Target, a Complex 1 LYR protein domain-containing protein from Brassicaceae: MVSKSQVLSLCRSLLRTGRQYNDYNIRSYVKRRTLDGFRMNKSLTDPSKVNEAYAEGKAQLEVAERVLKVYLAYPPKTKNIMELKLQ

Starting antibody Fv: VH: EVQLVESGGGLVQPGGSLRLSCAASGFTIRKYAMHWVRQAPGKGLEWVAYINTFYGDTYYADSVKGRFTISADTSKNTAYLQMNSLRAEDTAVYYCARGNTGSFFPHLGIGYWGQGTLVTVSS VL: DIQMTQSPSSLSASVGDRVTITCRASQSINVFLAWYQQKPGKAPKLLIYSIPLLQSGVPSRFSGSRSGTDFTLTISSLQPEDFATYYCQQSFIGSPWTFGQGTKVEIK

Computed backbone of the complex, before any changes:
């Protein structure tokens, strides 16, 4: 049976993964979708449906981590004009 | 096995309407983004519309905004494309497709495709 | 909209050749680039997503790479089954998705 602690740990892992992107759009997307997904699933009471939602969230964490590895391997080439001026 | 079966294509006059259906099996459409992609005869692929039923997002190509509506009925495991005010340039094979990954992070390609349904808009 | 400009529009090659196809985005699309193969009368097939990530069941002779907004699909040693049309596609967050115009790979 999936515990409340496991659900909270998954949520924290997704948020932590999202914070590792330097791109604001990706960080904002991952944060928003994580919090929305948690909110939309918080009313589930059937243990089978809770277990299924948790397994799906774990699979999505693995996808997000895989994309992060690609992102870190392909960093942005050029900073925006404001960042260049401040150096 | 993931399967997507399109239906509802056919011949229609300019200004007319059609509704395409995409019956999905082997997965639950609530868990994935669903797409419509079209291909005019002898031409390239054109993305048309996207729906993420879990989060409630829809997006449309500029060429179809205001005329086409993507929707889903999760109880029937079916996606739809309502096409209104049809024009000759809408003539194409229309593919229903499923995102490669789940609804949380659907931006990783279009992994599974139906065989397409032909829509012909001609007087 | 983000425009995807694909080149060349067609090429002729022999079995065993190294083939490269280039796709340029009109603005940054980060990692959100996929490649598709399509044979006549068939639906497209996803080959590569998120720049270099190979879809399950796709041969390792296919690879993807990026330099800035330029993306490259490489077939290291062309096989008879690889004669097809190839499309790139962007799926950037917050943008309508768009395909390149396609590249037809023909037998020389």
């Amino acid at each position: 049976m999936v515990s409340k602690s496991q659900v909270l740990s998954l949520c924290r892992s997704l948020l932590r993964t999202g914070r590792q992107y330097n791109d604001y759009n990706i960080r904002s997307y991952v944060k928003r979708r994580t919090l929305d997904g948690f909110r939309m699933n918080k009313s589930l009471t059937d243990p089978s449906k809770v277990n299924e939602a948790y397994a799906e969230g774990k699979a999505q964490l693995e996808v997000a981590e895989r994309v992060l590895k690609v992102y870190l391997a392909y960093p942005p080439k050029t900073k925006n004009i404001m960042e260049l001026k401040l150096q | 096995e993931v399967q997507l079966v399109e239906s509802g294509g056919g011949l229609v006059q300019p200004g007319g309407s059609l509704r395409l259906s995409c019956a999905a099996s082997g997965f639950t459409i609530r868990k994935y983004a669903m797409h419509w992609v079209r291909q005019a005869p002898g031409k390239g692929l054109e993305w048309v519309a996207y729906i993420n039923t879990f989060y409630g997002d829809t997006y449309y190509a500029d060429s179809v905004k205001g005329r086409f509506t993507i929707s889903a009925d999760t109880s029937k495991n079916t996606a739809y494309l309502q096409m209104n005010s049809l024009r000759a340039e809408d003539t194409a094979v229309y593919y229903c497709a499923r995102g490669n990954t789940g609804s949380f992070f659907p931006h990783l390609g279009i992994g599974y495709w139906g065989q397409g349904t032909l829509v012909t808009v001609s007087s | 909209d983000i425009q995807m400009t694909q080149s060349p529009s067609s090429l002729s090659a022999s079995v065993g050749d190294r083939v490269t196809i280039t796709c340029r985005a009109s603005q940054s699309i980060n990692v959100f680039l996929a490649w598709y193969q399509q044979k006549p009368g068939k639906a497209p097939k996803l080959l590569i997503y998120s720049i270099p990530l190979l879809q399950s069941g796709v041969p390792s002779r296919f690879s993807g790479s990026r330099s800035g907004t330029d993306f490259t699909l490489t077939i290291s040693s062309l096989q008879p089954e690889d004669f097809a049309t190839y499309y790139c596609q962007q799926s950037f967050i917050g943008s309508p998705w768009t395909f390149g115009q396609g590249t037809k790979v023909e037998i020389k």

The site was mostly helical, with a hydrophobic stretch (Ile26, Tyr29, Val67, Val70, Tyr71), charged residues (Arg33, Glu52, Glu56) and loop residues such as Asp23 and Tyr74. Target residues carry no prefix, H: and L: mark the antibody's heavy and light chains, and numbering is sequential along each chain. All structures and binding effects here were computed, not measured.

The first design put threonine in place of H:Phe105, which lay against Tyr29, Ala64 and Val67, and phenylalanine in place of H:Leu108, which touched Val67. Computed binding went down sharply, and the complex could not be modelled reliably. Lost aromatic packing or crowding near Val67 could have been responsible.

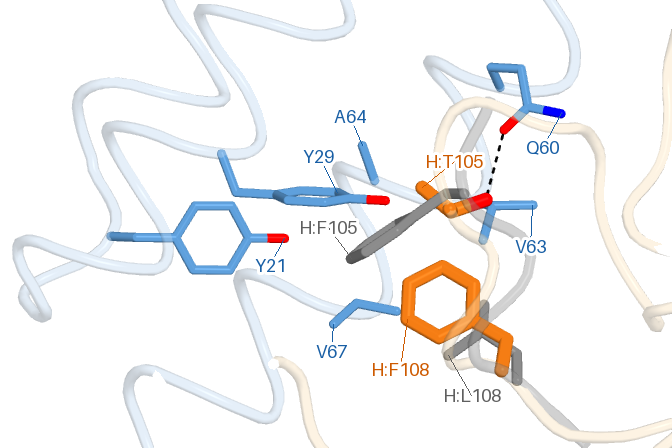
Threonine at H:105 and phenylalanine at H:108 near Tyr29, Ala64 and Val67, with old side chains gray, new ones orange and target residues blue. Dashes in these pictures mark polar contacts in a single prediction; the discussion ignores those that don't recur across predictions.

Next came tyrosine in place of L:Asn30, which hydrogen-bonded to Asp23 and touched Ile26 and Tyr71. The calculation disfavored it and left the binding mode uncertain. A bulky ring probably could not reproduce the small amide's hydrogen bond.

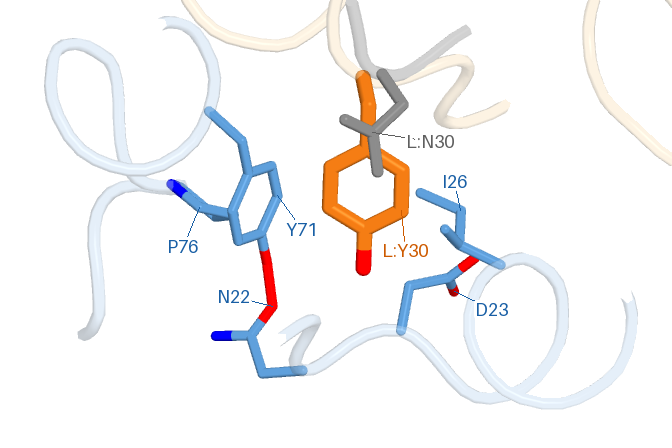
Tyrosine at L:30 with Asp23, Ile26 and Tyr71.

The third design had valine in place of H:Ser103, which grazed Tyr29; tryptophan in place of H:Phe105, on Tyr29, Ala64 and Val67; and isoleucine in place of L:Val31, on Tyr71. It outperformed the start in silico and became the running best. The tryptophan additionally reached Val30 and Val63, the isoleucine added Val70, and H:Phe104 gained a backbone hydrogen bond to Gln60, while the valine remained peripheral. Fuller hydrophobic packing was the likely benefit, though no replacement was tested alone.

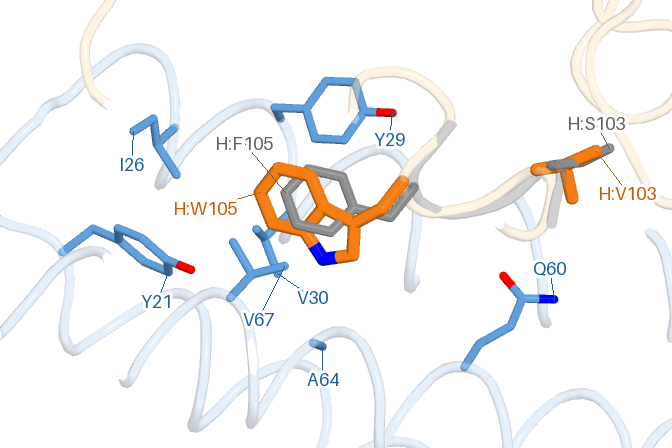
Tryptophan at H:105 and valine at H:103 with Tyr29, Val30, Gln60 and Val67.

Arginine was then tried in place of H:Lys31, which formed a salt bridge with Glu52 and rested on Glu56. Computed binding was essentially unchanged, and the running best stood. Arginine kept both contacts, suggesting that either positive side chain suited this acidic patch.

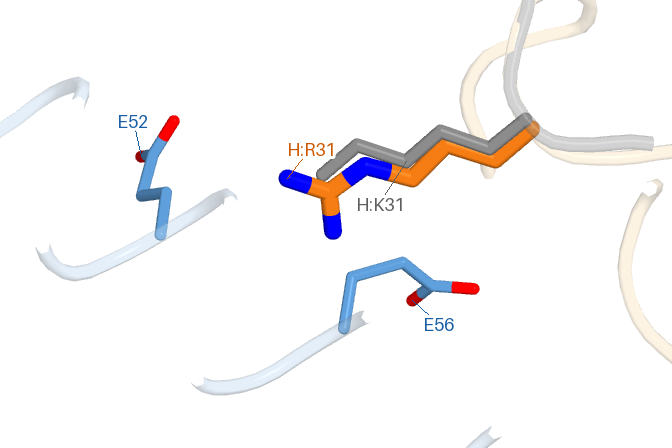
Arginine at H:31 with Glu52 and Glu56.

The fifth design placed asparagine at H:Phe104 and arginine at L:Phe32. The former ring sat among Leu14, Val30, Arg33, Thr34 and Gln60, and the latter on Ile26. The result was a large predicted loss, with no dependable model of the complex. Both replacements put polar groups where rings had covered nonpolar surface, so either may have hurt.

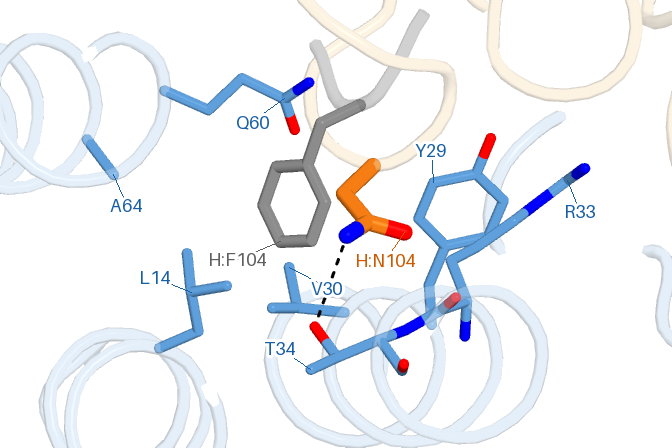
Asparagine at H:104 with Leu14, Val30, Arg33, Thr34 and Gln60.

Glutamine in place of the same H:Phe104 came with asparagine in place of L:Ser50, which skimmed Val70, and proline in place of L:Leu53, which lay on Arg66 and Val70. This design underperformed badly in silico and could not be placed with confidence. Both amides at H:104 had now accompanied large losses, hinting that the pocket preferred a hydrophobic ring, although neither was isolated.

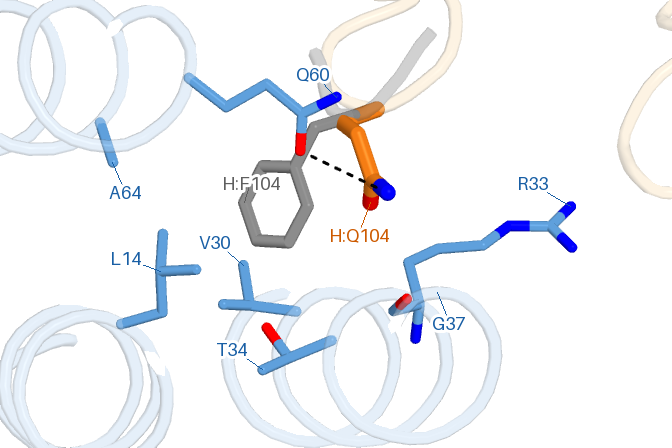
Glutamine at H:104 with Leu14, Val30, Arg33 and Thr34.

The seventh design used glycine in place of H:Asp57, the salt-bridge partner of Arg33; arginine in place of L:Pro52, on Val70 and Tyr74; and valine in place of L:Leu53, on Arg66 and Val70. Computed binding went down. Glycine made no lasting contact, arginine kept only Tyr74, and valine hardly reached Val70. The missing charge pair and thinner packing could both have contributed.

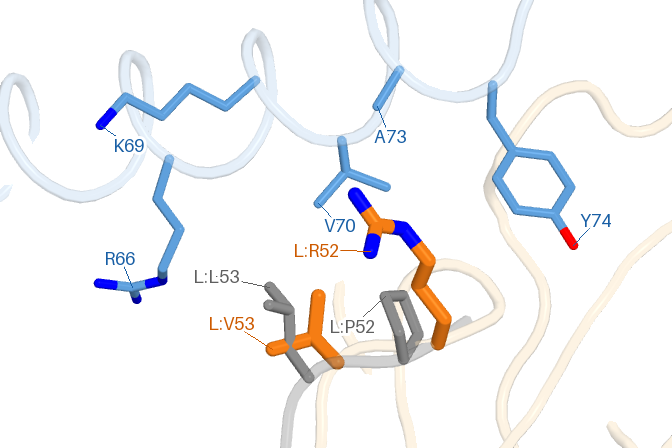
Arginine at L:52 and valine at L:53 with Arg66, Val70 and Tyr74.

Tryptophan in place of H:Leu108, on Val67, was combined with aspartate in place of L:Ser50, at the edge of Val70, and leucine in place of L:Ile93, on Ile26 and Tyr29. The calculation strongly disfavored the combination and settled on no clear arrangement. Excess bulk at H:108 or a charge beside hydrophobic Val70 was a plausible cause.

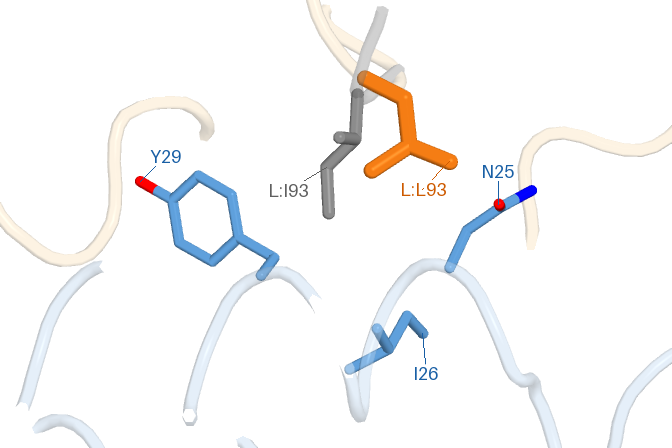
Leucine at L:93, laid onto the earlier design's pose, with Asn25, Ile26 and Tyr29.

The ninth design revisited arginine in place of H:Lys31, beside Glu52 and Glu56, and added threonine in place of H:Pro106, which only brushed Tyr29. A predicted gain made this the running best. Threonine hydrogen-bonded to Tyr29 through both backbone and side chain, arginine paired with Glu56, and H:Trp105 lost Val63. Since arginine alone had been neutral, threonine was the likelier source, offering hydrogen-bond donors that proline lacks.

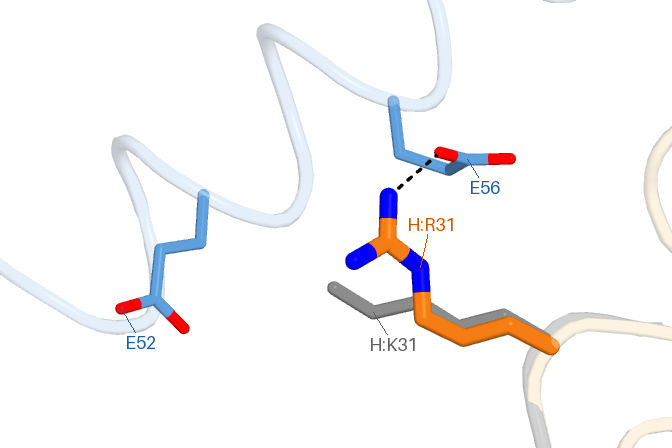
Arginine at H:31 with Glu52 and Glu56.

Leucine was next put in place of H:Tyr55, which hydrogen-bonded to the Arg33 backbone and lay along Arg33, Asp36, Gly37 and Met40. This was predicted to destabilize the complex greatly. Leucine retained only Asp36, and H:Phe104, H:Trp105 and H:Phe54 each lost a contact too. Tyrosine's broad ring and hydroxyl apparently helped seat the heavy-chain loops.

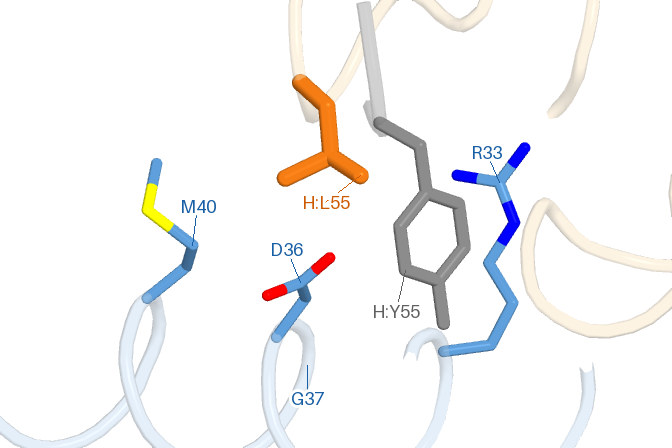
Leucine at H:55 with Arg33, Asp36, Gly37 and Met40.

The eleventh design had isoleucine in place of H:Asn52, lightly touching Arg33, and glycine in place of H:Phe54, which covered Gly37 and Met40. It underperformed in silico. Isoleucine stayed marginal, glycine scarcely met Met40, and hydrogen bonds from H:Tyr55 to Arg33 and from H:Phe104 to Gln60 disappeared. Removing the ring may have loosened the loop, though isoleucine could have shared the blame.

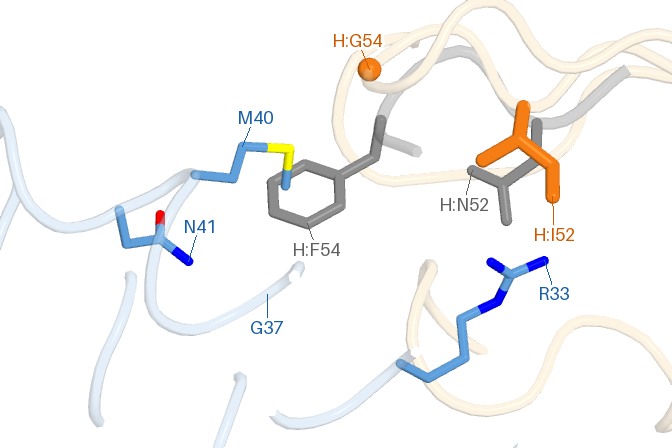
Glycine at H:54 and isoleucine at H:52 with Arg33, Gly37 and Met40.

Glutamine in place of H:Asp57, paired with Arg33, was tried with alanine in place of H:Thr106, hydrogen-bonded to Tyr29. The outcome was a predicted loss. Glutamine reduced the salt bridge to a hydrogen bond, alanine kept only the backbone bond, and H:Trp105 traded Ile26 for Val63. Either weakened polar contact might have mattered.

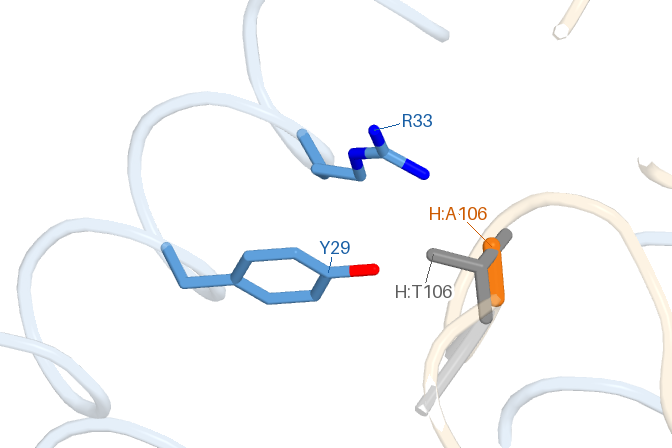
Alanine at H:106 with Tyr29 and Arg33.

Then came lysine in place of H:Val103, which had only glancing contact with Arg33 and Gln60. Computed binding went up, and the design became the running best. Lysine formed a salt bridge with Glu56, probably because its long, positive side chain reached an acid that valine could not engage.

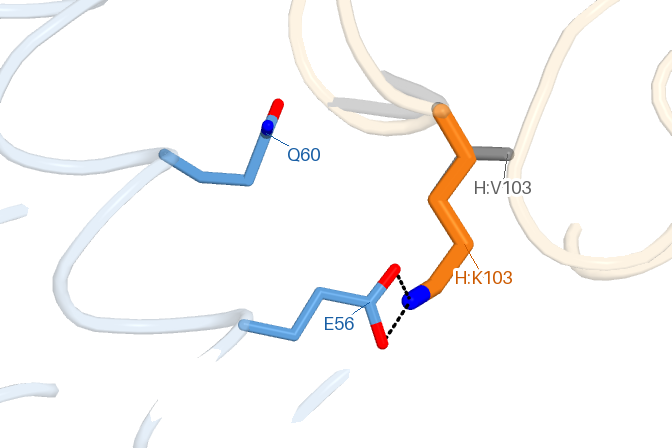
Lysine at H:103 with Glu56 and Gln60.

Aspartate was put in place of L:Phe92, which just grazed Asp23. The calculation favored it, and it was carried forward. Aspartate had no persistent target contact, while L:Ile93 gained Asn25 and H:His107 lost a hydrogen bond to Tyr29. These contacts did not explain the gain.

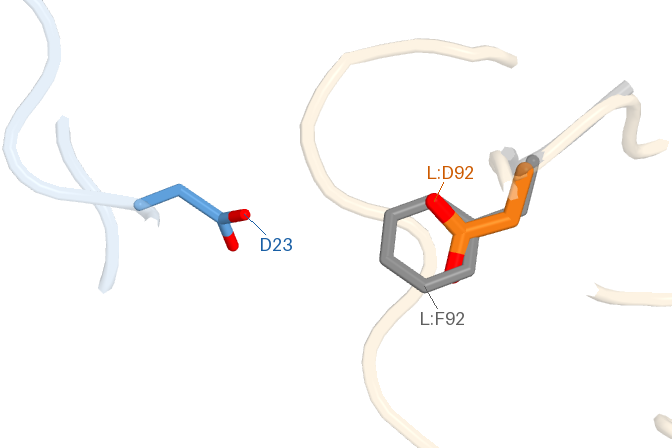
Aspartate at L:92 with Asp23.

The fifteenth design carried glutamine in place of H:Tyr55, on Arg33, Asp36 and Met40; methionine in place of H:Leu108, on Val67; and tryptophan in place of L:Ile51, on Tyr74. Computed binding fell steeply, leaving no trustworthy pose. Losing the tyrosine had been costly before and may have been again, but the other replacements could also have contributed.

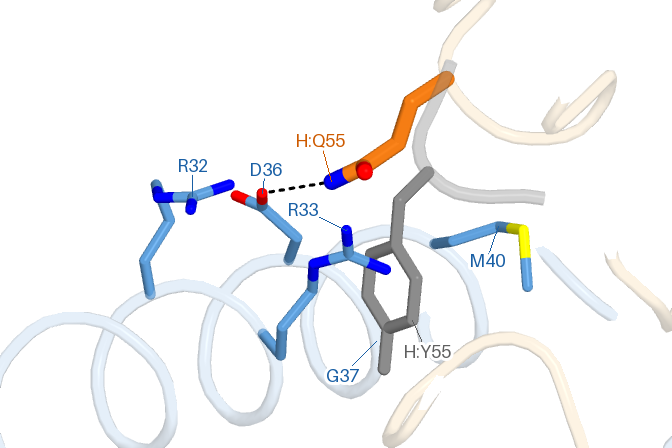
Glutamine at H:55 with Arg33, Asp36, Gly37 and Met40.

The overall best was therefore the fourteenth design, with H:Arg31, H:Lys103, H:Trp105, H:Thr106, L:Ile31 and L:Asp92. It showed a large predicted gain over the start and a confidently modelled interface.

Its sequence: VH: EVQLVESGGGLVQPGGSLRLSCAASGFTIRRYAMHWVRQAPGKGLEWVAYINTFYGDTYYADSVKGRFTISADTSKNTAYLQMNSLRAEDTAVYYCARGNTGKFWTHLGIGYWGQGTLVTVSS VL: DIQMTQSPSSLSASVGDRVTITCRASQSINIFLAWYQQKPGKAPKLLIYSIPLLQSGVPSRFSGSRSGTDFTLTISSLQPEDFATYYCQQSDIGSPWTFGQGTKVEIK

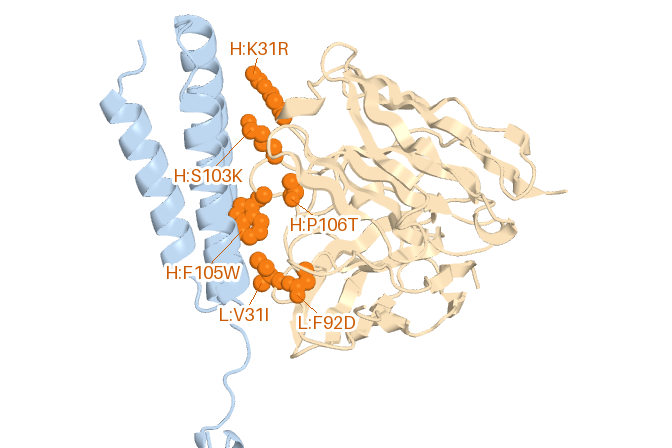
The whole final complex, with the target pale blue, the binder pale orange and side chains that differ from the start as orange spheres.

The predictions favored an aromatic core: H:Tyr55 along Arg33 to Met40, the clearest single case, with H:Phe54 beside it, H:Phe104 in the pocket by Leu14, and H:Trp105 across Tyr29, Val30 and Val67. Aliphatic side chains at H:108, L:31 and L:53 suited the surface from Val67 to Tyr71. Around these, the calculation favored positive residues at H:31 and H:103 facing Glu52 and Glu56, aspartate at H:57 facing Arg33, and small hydrogen-bonding residues at H:106 and L:30. Aspartate at L:92 was also favored, for unclear reasons. The changes to avoid were shrinking the core rings or making them polar, removing the charge opposite Arg33, and adding bulk at L:30 or H:108, though much of that evidence came from combined replacements.